# Fitting a helical minibinder to a DUF3601 strand surface

A surface built from β-strands can place aromatic rings, small polar groups and charges side by side. A helical binder must cover the nonpolar parts without burying polar groups that have no partner. That was the problem posed by this target, a DUF3601 domain-containing protein from Bacillales, for a 63-residue minibinder.

Target sequence: MHEQVVNRQPITHIEQKIGAIEKHTEQYKTDMMLYRDRIDIDGDSYPIAEVFDISYRYKENEVGFLYLHTSHGVRSYYITENPESFISSFREVEQK

Starting binder: MEEFVELHIEKLEKLAKKVPDKKVSKIFEIFKKNAYIDNMEEFVDYYIGVEEIFKRKLKELNQ

In silico complex, binder last:
């Protein structure tokens, strides 16, 4: 049906764990998936019509931010890879 | 801190008023609701992102 992924953006998750000895930080990634009709991330699904725009701040070798501006509010995500390809694909899909 | 945030809200408001677009209005209202972020770097990142959206929308209107 709408199974073909148009593009994907790795989303970095940063968790602080407090252990018996010290606190430490764990990082792992999931994919934000762009389809022609929606964006899926972390079990959430955003129809394209409900995503007004995507903005970001990213510098190489730093943890950046990506913001989904939706009709229900802003959603923010950590990123460690340049999202411009993903955003370009979103803008192409949005024009439909 | 609050003065800094409020100054930036005013700057975005002026820019948003130049763009008669429902999405711009909605993004600005959401920004105002979420602007008082404890982390100043995160606030600046959020502000810049919204500013770029409004500038892009304004440029599209002038085409």
């Amino acid at each position: 049906m709408h199974e073909q992924v148009v593009n994907r953006q790795p989303i970095t998750h940063i968790e602080q764990k407090i252990g018996a000895i010290e606190k430490h930080t764990e990082q792992y990634k999931t994919d934000m998936m762009l389809y022609r009709d929606r964006i899926d991330i972390d079990g959430d699904s955003y129809p394209i019509a409900e995503v007004f725009d995507i903005s970001y701040r990213y510098k190489e070798n730093e943890v950046g931010f990506l913001y989904l501006h939706t009709s229900h509010g802003v959603r923010s995500y950590y990123i460690t890879e340049n999202p411009e390809s993903f955003i370009s694909s979103f803008r192409e899909v949005e024009q439909k | 801190m609050e003065e800094f945030v409020e100054l930036h809200i005013e700057k975005l408001e002026k820019l948003a008023k130049k763009v008669p677009d429902k999405k711009v209005s909605k993004i600005f209202e959401i920004f105002k609701k979420n602007a008082y972020i404890d982390n100043m770097e995160e606030f600046v990142d959020y502000y810049i992102g919204v500013e770029e959206i409004f500038k892009r929308k304004l440029k599209e209107l002038n085409q």

All structures and effects on binding described here were computed, and none was measured in a laboratory. Each trial edited the best design so far, called the parent.

At the start, binder helix 2 lay against target Phe52, His69, Gly73 and Val74, and formed a salt bridge to Glu94. Helix 3 also covered His69 and Val74, and paired charges with target Asp53 and Arg57.

## The helices over the strand face

Trial 1 introduced p.Glu42Ile + p.Gly49Arg into helix 3, where Glu42 had grazed target Tyr67 and Gly49 had grazed target Ser55. The model estimated that the pair diminished binding. No reliable bound arrangement emerged, and the parent stayed. Arginine may have been too bulky to replace a glycine facing the strands, although it was not tested alone.

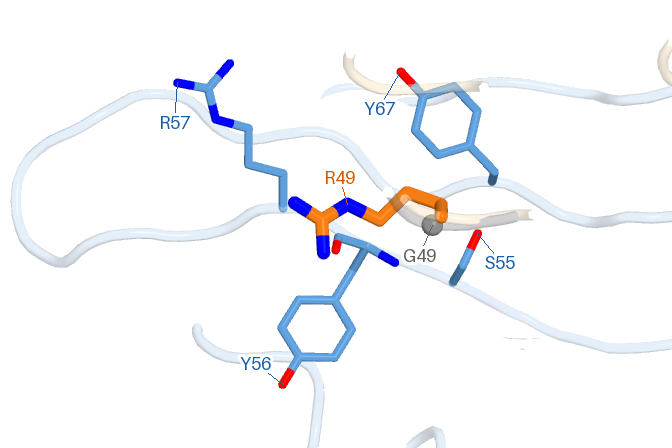
The p.Gly49Arg edit near target Ser55, Tyr56, Arg57 and Tyr67, with the old residue in gray, the new in orange and the target's in blue. Throughout, dashed lines are the polar contacts of just the one model drawn; a bond that most other predictions lack is treated as absent in the text.

Trial 2 made p.Glu41Arg + p.Ile53Lys. Glu41 had lightly touched target Arg57, while Ile53 had rested against target Asp53 and His69. With these edits, the binder was predicted to bind more loosely. It could not be placed with confidence and was dropped. Lysine may have spoiled a nonpolar contact, or the new arginine may have repelled Arg57.

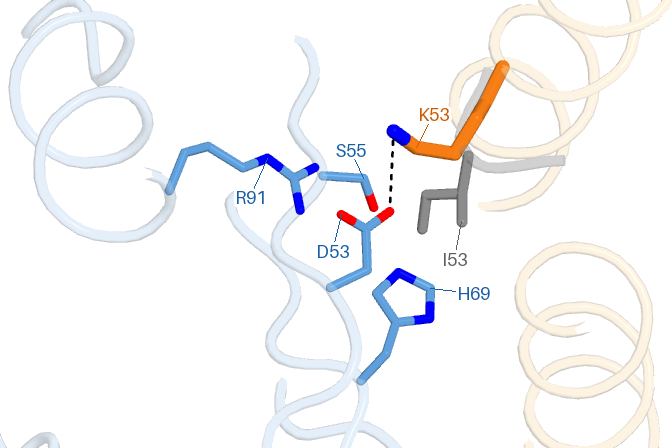
The p.Ile53Lys edit beside target Asp53, Ser55, His69 and Arg91.

Trial 3 combined p.Ile27Leu + p.Arg56Ser. Ile27 had contacted target Phe52 and His69; Arg56 had formed a salt bridge to target Asp53 while lying against target Arg91. The mutant was expected to bind less avidly than the parent and was set aside. Its placement was uncertain, but losing the salt bridge was a plausible cost.

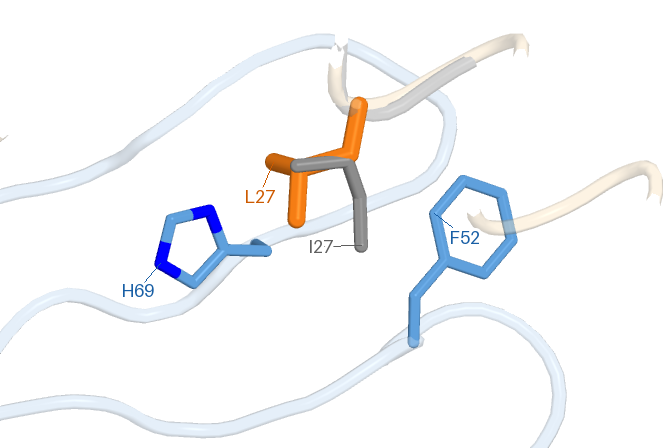
The p.Ile27Leu edit near target Phe52 and His69, with the variant overlaid on the parent's pose.

Trial 4 tested p.Lys26His + p.Asn34Ser in helix 2. Lys26 had leaned on target Phe52, and Asn34 had just reached target Val74. The edits left predicted binding about the same, and the parent was retained. His26 still met Phe52, while Ser34 made no lasting contact. A ring could apparently stand in for lysine's hydrocarbon stem here.

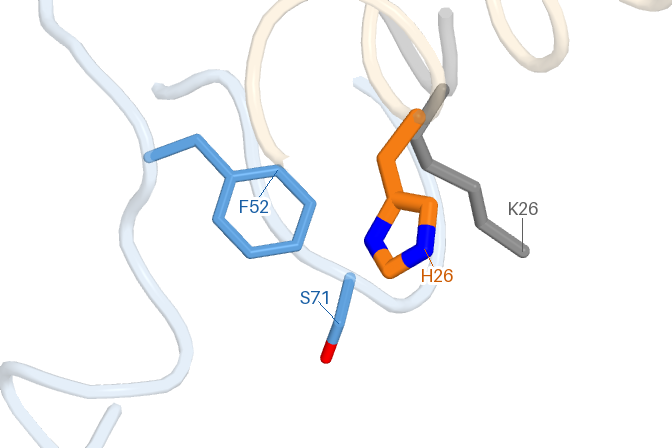
The p.Lys26His edit beside target Phe52 and Ser71.

Trial 5 made p.Glu42Trp + p.Tyr46Gly. Glu42 had skimmed target Tyr67, and Tyr46 had covered target His69 and Val74. In this variant the modelled interaction was weakened, so neither edit was kept. No dependable complex was obtained. Glycine may have removed useful packing and loosened the helix, or tryptophan may have crowded the interface.

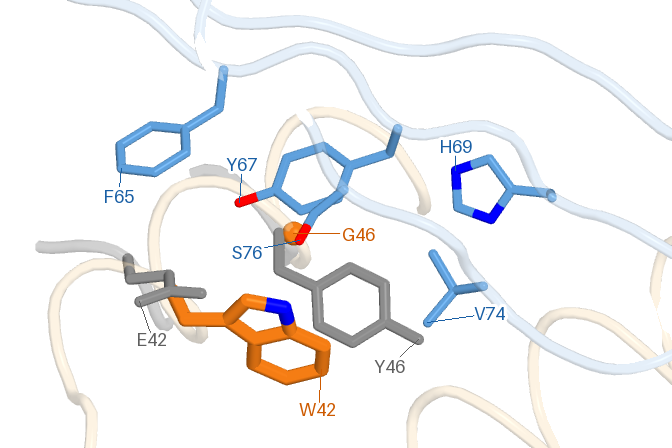
The p.Glu42Trp + p.Tyr46Gly variant overlaid on the parent's pose, near target Phe65, Tyr67, His69, Val74 and Ser76.

## Around target Asp53 and Arg57

Trial 6 paired p.Ile27Leu + p.Ile53Arg. Both isoleucines had touched target His69, with Ile27 also meeting Phe52 and Ile53 meeting Asp53. The model estimated that binding fell, and the parent stood. Although the binder's position was unresolved, the echo of trial 2 suggested that a nearby aspartate was not enough to make position 53 suit a long cation.

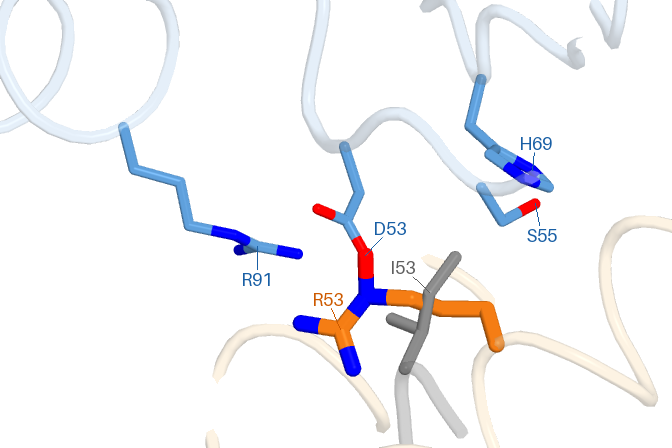
The p.Ile53Arg edit beside target Asp53, Ser55, His69 and Arg91.

Trial 7 made p.Arg56Ala alone, replacing the arginine that bridged to target Asp53 and lay against Arg91. Once edited, the binder was predicted to hold the target more loosely, and it was discarded. It had no well-defined placement. This isolated edit implied that the arginine's contacts outweighed any repulsion from Arg91.

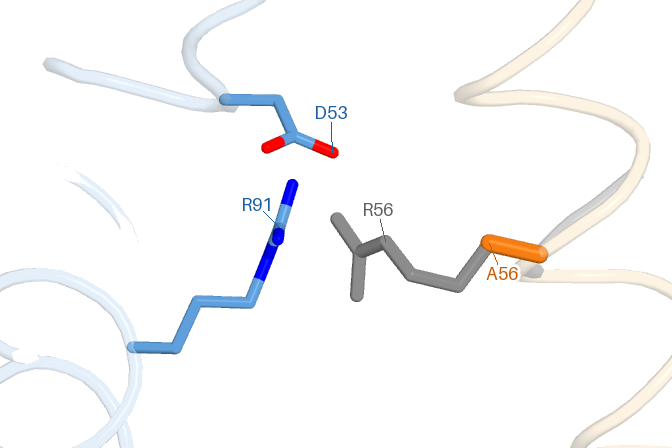
The p.Arg56Ala variant overlaid on the parent's pose, near target Asp53 and Arg91.

Trial 8 introduced p.Val19Ile + p.Glu41Gln. Val19, in a loop, had made no consistent target contact, and Glu41 had only brushed target Arg57. The mutant was expected to bind more avidly, and it became the parent. Ile19 still lacked a steady contact and Gln41 still brushed Arg57, so their contacts did not explain the gain.

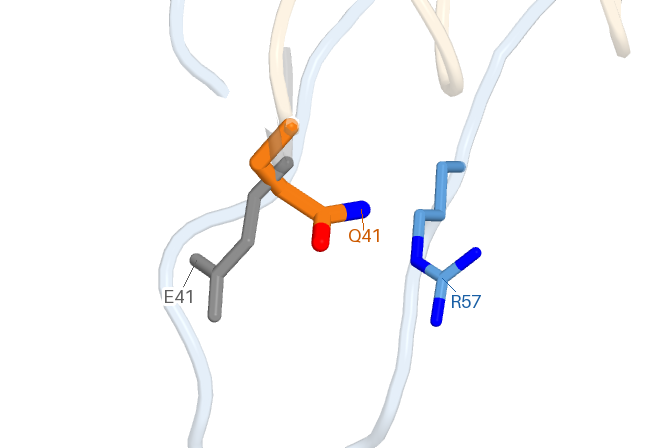
The p.Glu41Gln edit beside target Arg57.

## The middle of the interface

Trial 9 tested p.Ile30Ala + p.Asp45His. In the new parent, Ile30 rested on target Gly73, while Asp45 formed a salt bridge to target Arg57 and touched Phe65. The predicted interaction was impaired, and the pair was rejected. His45 lay against target Tyr67 and hydrogen-bonded to it, but Ala30 only grazed target Phe52, Thr70 and Ser71. Binder Asn34 reached Gly73, and binder Lys23 left Phe52. Poorer packing along helix 2 may have outweighed the new bond.

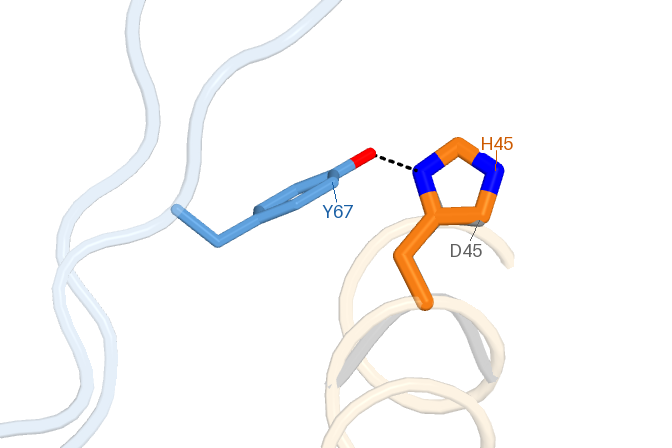
The p.Asp45His edit beside target Tyr67, with the parent overlaid on the new pose.

Trial 10 made p.Ile30Ala + p.Ile53Val, shortening the residue on target Gly73 and the one on target Asp53 and His69. The computed interaction was weakened, and the parent remained. Ala30 met target Ser71, and Val53 kept only His69. Binder Asn34 gained target His72 and Gly73, and binder Tyr46 also reached Gly73. However, binder Lys23 lost Phe52, and Asp45 lost Arg57 and Phe65. The alanine shared with trial 9 was a possible cause, though never isolated.

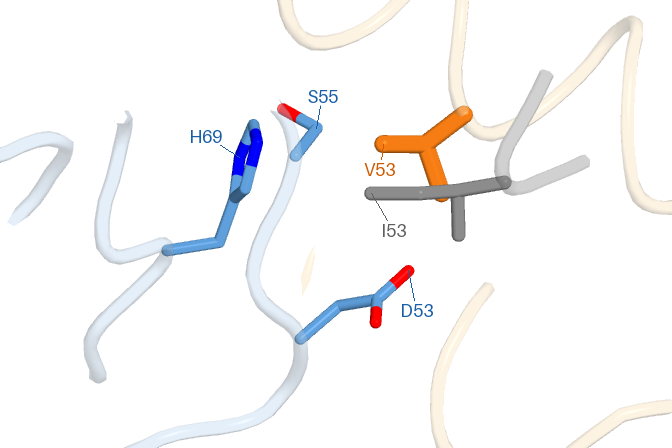
The p.Ile53Val edit beside target Asp53, Ser55 and His69.

Trial 11 combined p.Asp45Glu + p.Ile53Leu. Asp45 had engaged target Arg57 and Phe65, and Ile53 had met target Asp53 and His69. The model estimated that the edits reduced binding, and they were dropped. There was no trustworthy complex to inspect. Because charge and nonpolar character were conserved, side-chain length or branching probably mattered.

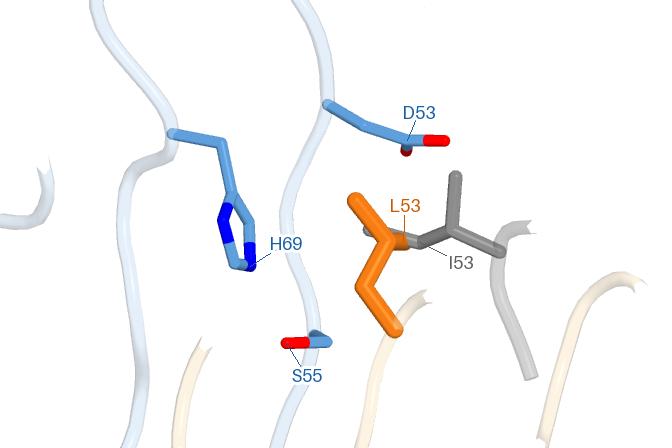
The p.Ile53Leu edit beside target Asp53, Ser55 and His69.

Trial 12 introduced p.Gly49Asn + p.Arg56Glu, replacing the glycine that skimmed target Ser55 and the arginine paired with target Asp53. With both edits, the binder was predicted to bind far more loosely and was not kept. Its placement was unreliable. Glutamate may have turned attraction to Asp53 into repulsion, while asparagine may have crowded Ser55.

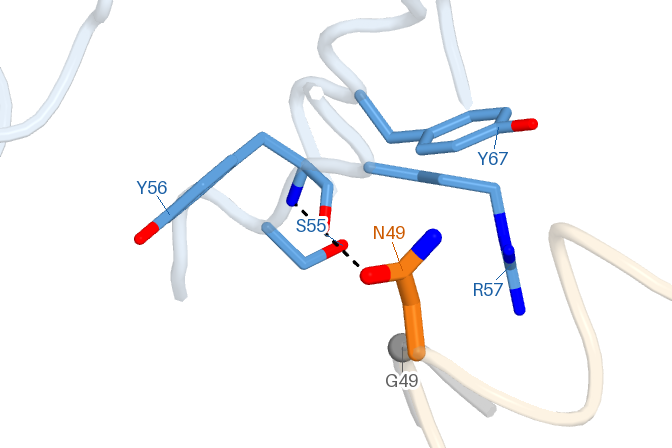
The p.Gly49Asn edit near target Ser55, Tyr56, Arg57 and Tyr67.

Trial 13 tested p.Lys23Asp + p.Tyr46Leu. Lys23 had touched target Phe52 and bridged to Glu94, while Tyr46 had covered target His69 and Val74. The mutant was expected to bind far less avidly than the parent, which stayed. No clear bound arrangement emerged. Placing an acid near Glu94 was a likely penalty, but leucine's share could not be separated.

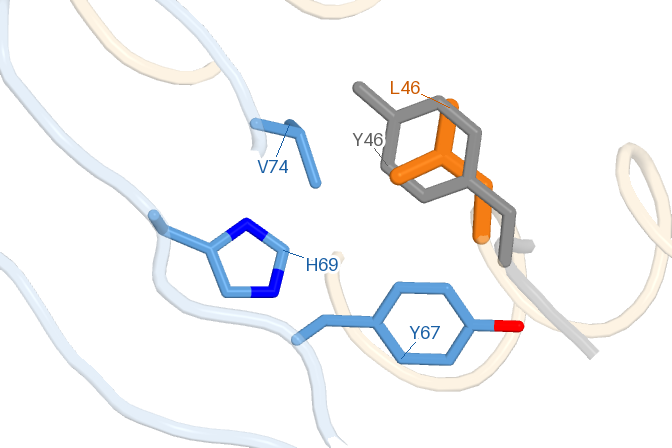
The p.Tyr46Leu edit near target Tyr67, His69 and Val74.

Trial 14 made p.Tyr46Asn + p.Ile53Val. Both old residues had pressed on target His69, with Tyr46 also touching Val74 and Ile53 touching Asp53. The pair greatly improved predicted binding and was carried forward. Asn46 kept Val74, and Val53 kept both Asp53 and His69. Between them, the backbone of binder Gly49 now hydrogen-bonded to target Ser55 and His69. Binder Ile30 moved from target Gly73 to Phe52, and Asp45 lost its contacts with target Arg57 and Phe65.

Smaller side chains on either side of the glycine probably let helix 3 settle closer to the strands. Neither edit could take the credit alone, since the same valine, and other reductions at position 46, had appeared in poorer variants.

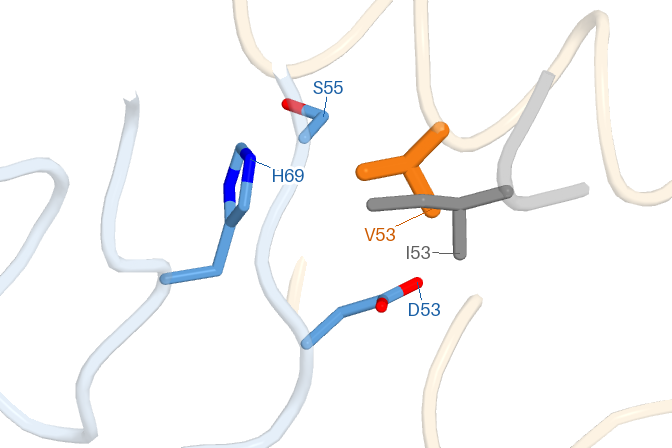
The p.Ile53Val edit with target Asp53, Ser55 and His69.

## The edge at target Phe65 and Tyr67

Trial 15 introduced p.Asp45Asn + p.Arg56Glu. Asp45 now only grazed target Tyr67 and Ser76, while Arg56 still bridged to target Asp53. In this variant the modelled interaction was weakened, and the parent was retained. Asn45 hydrogen-bonded to Tyr67 and Ser76, but Glu56 found no steady partner. The new bonds apparently could not repay the lost salt bridge, consistent with trial 7.

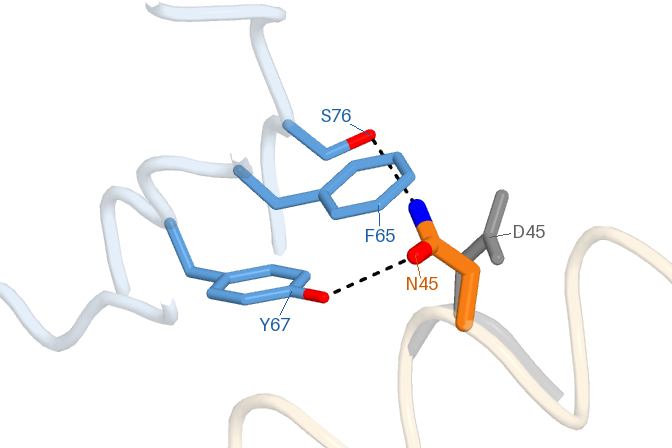
The p.Asp45Asn edit near target Phe65, Tyr67 and Ser76.

Trial 16 made p.Asp45His alone, replacing the aspartate that lightly touched target Tyr67 and Ser76. The model estimated that the edit boosted binding, and it was kept. His45 nestled against target Phe65 and Tyr67 and hydrogen-bonded to Tyr67, while binder Glu51 gained a salt bridge to target Arg57. A polar ring probably suited this aromatic edge because it could both pack and bond. In trial 9, the accompanying alanine or the different parent may have masked that benefit.

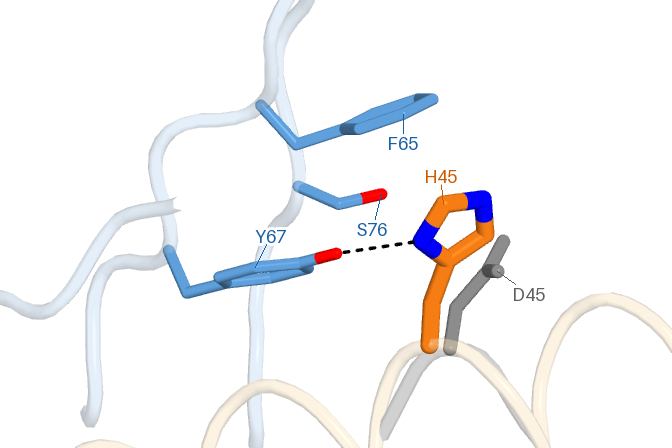
The p.Asp45His edit near target Phe65, Tyr67 and Ser76.

## The interface as a whole

The best design carried p.Val19Ile + p.Glu41Gln + p.Asp45His + p.Tyr46Asn + p.Ile53Val. It was predicted to bind far better than the starting binder, with a confidently modelled interface.

Final binder: MEEFVELHIEKLEKLAKKIPDKKVSKIFEIFKKNAYIDNMQEFVHNYIGVEEVFKRKLKELNQ

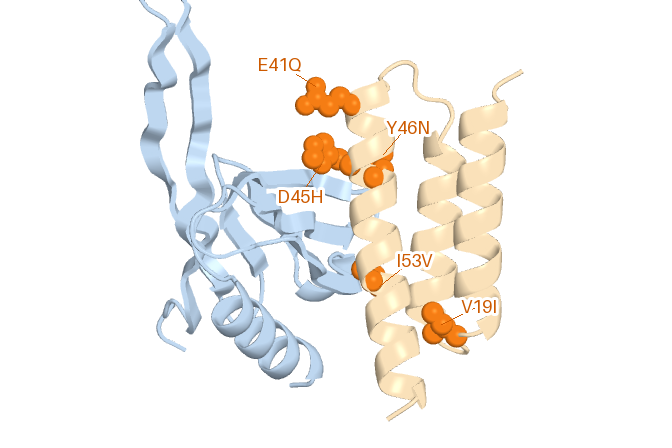
The final complex, with the target in pale blue, the binder in pale orange and side chains that differ from the start as orange spheres.

The predictions favored a compact center on binder helix 3, with Asn46 and Val53 flanking Gly49, whose backbone bonded to target Ser55 and His69. On one side, they favored a polar ring at position 45 against target Phe65 and Tyr67. Nearby, binder Ile48 lay against target Arg57 and Tyr67, and binder Glu51 and Glu52 paired with Arg57. On the other side, they favored Arg56 opposite target Asp53. On helix 2, Lys23, Lys26, Ile27 and Ile30 supplied hydrocarbon surface around target Phe52, and Lys23 also paired with target Glu94.

The clearest change to avoid was losing binder Arg56. On the less certain evidence of paired edits, the predictions also disfavored an acid at position 23, alanine at 30, larger residues at 49 and long cations at 53.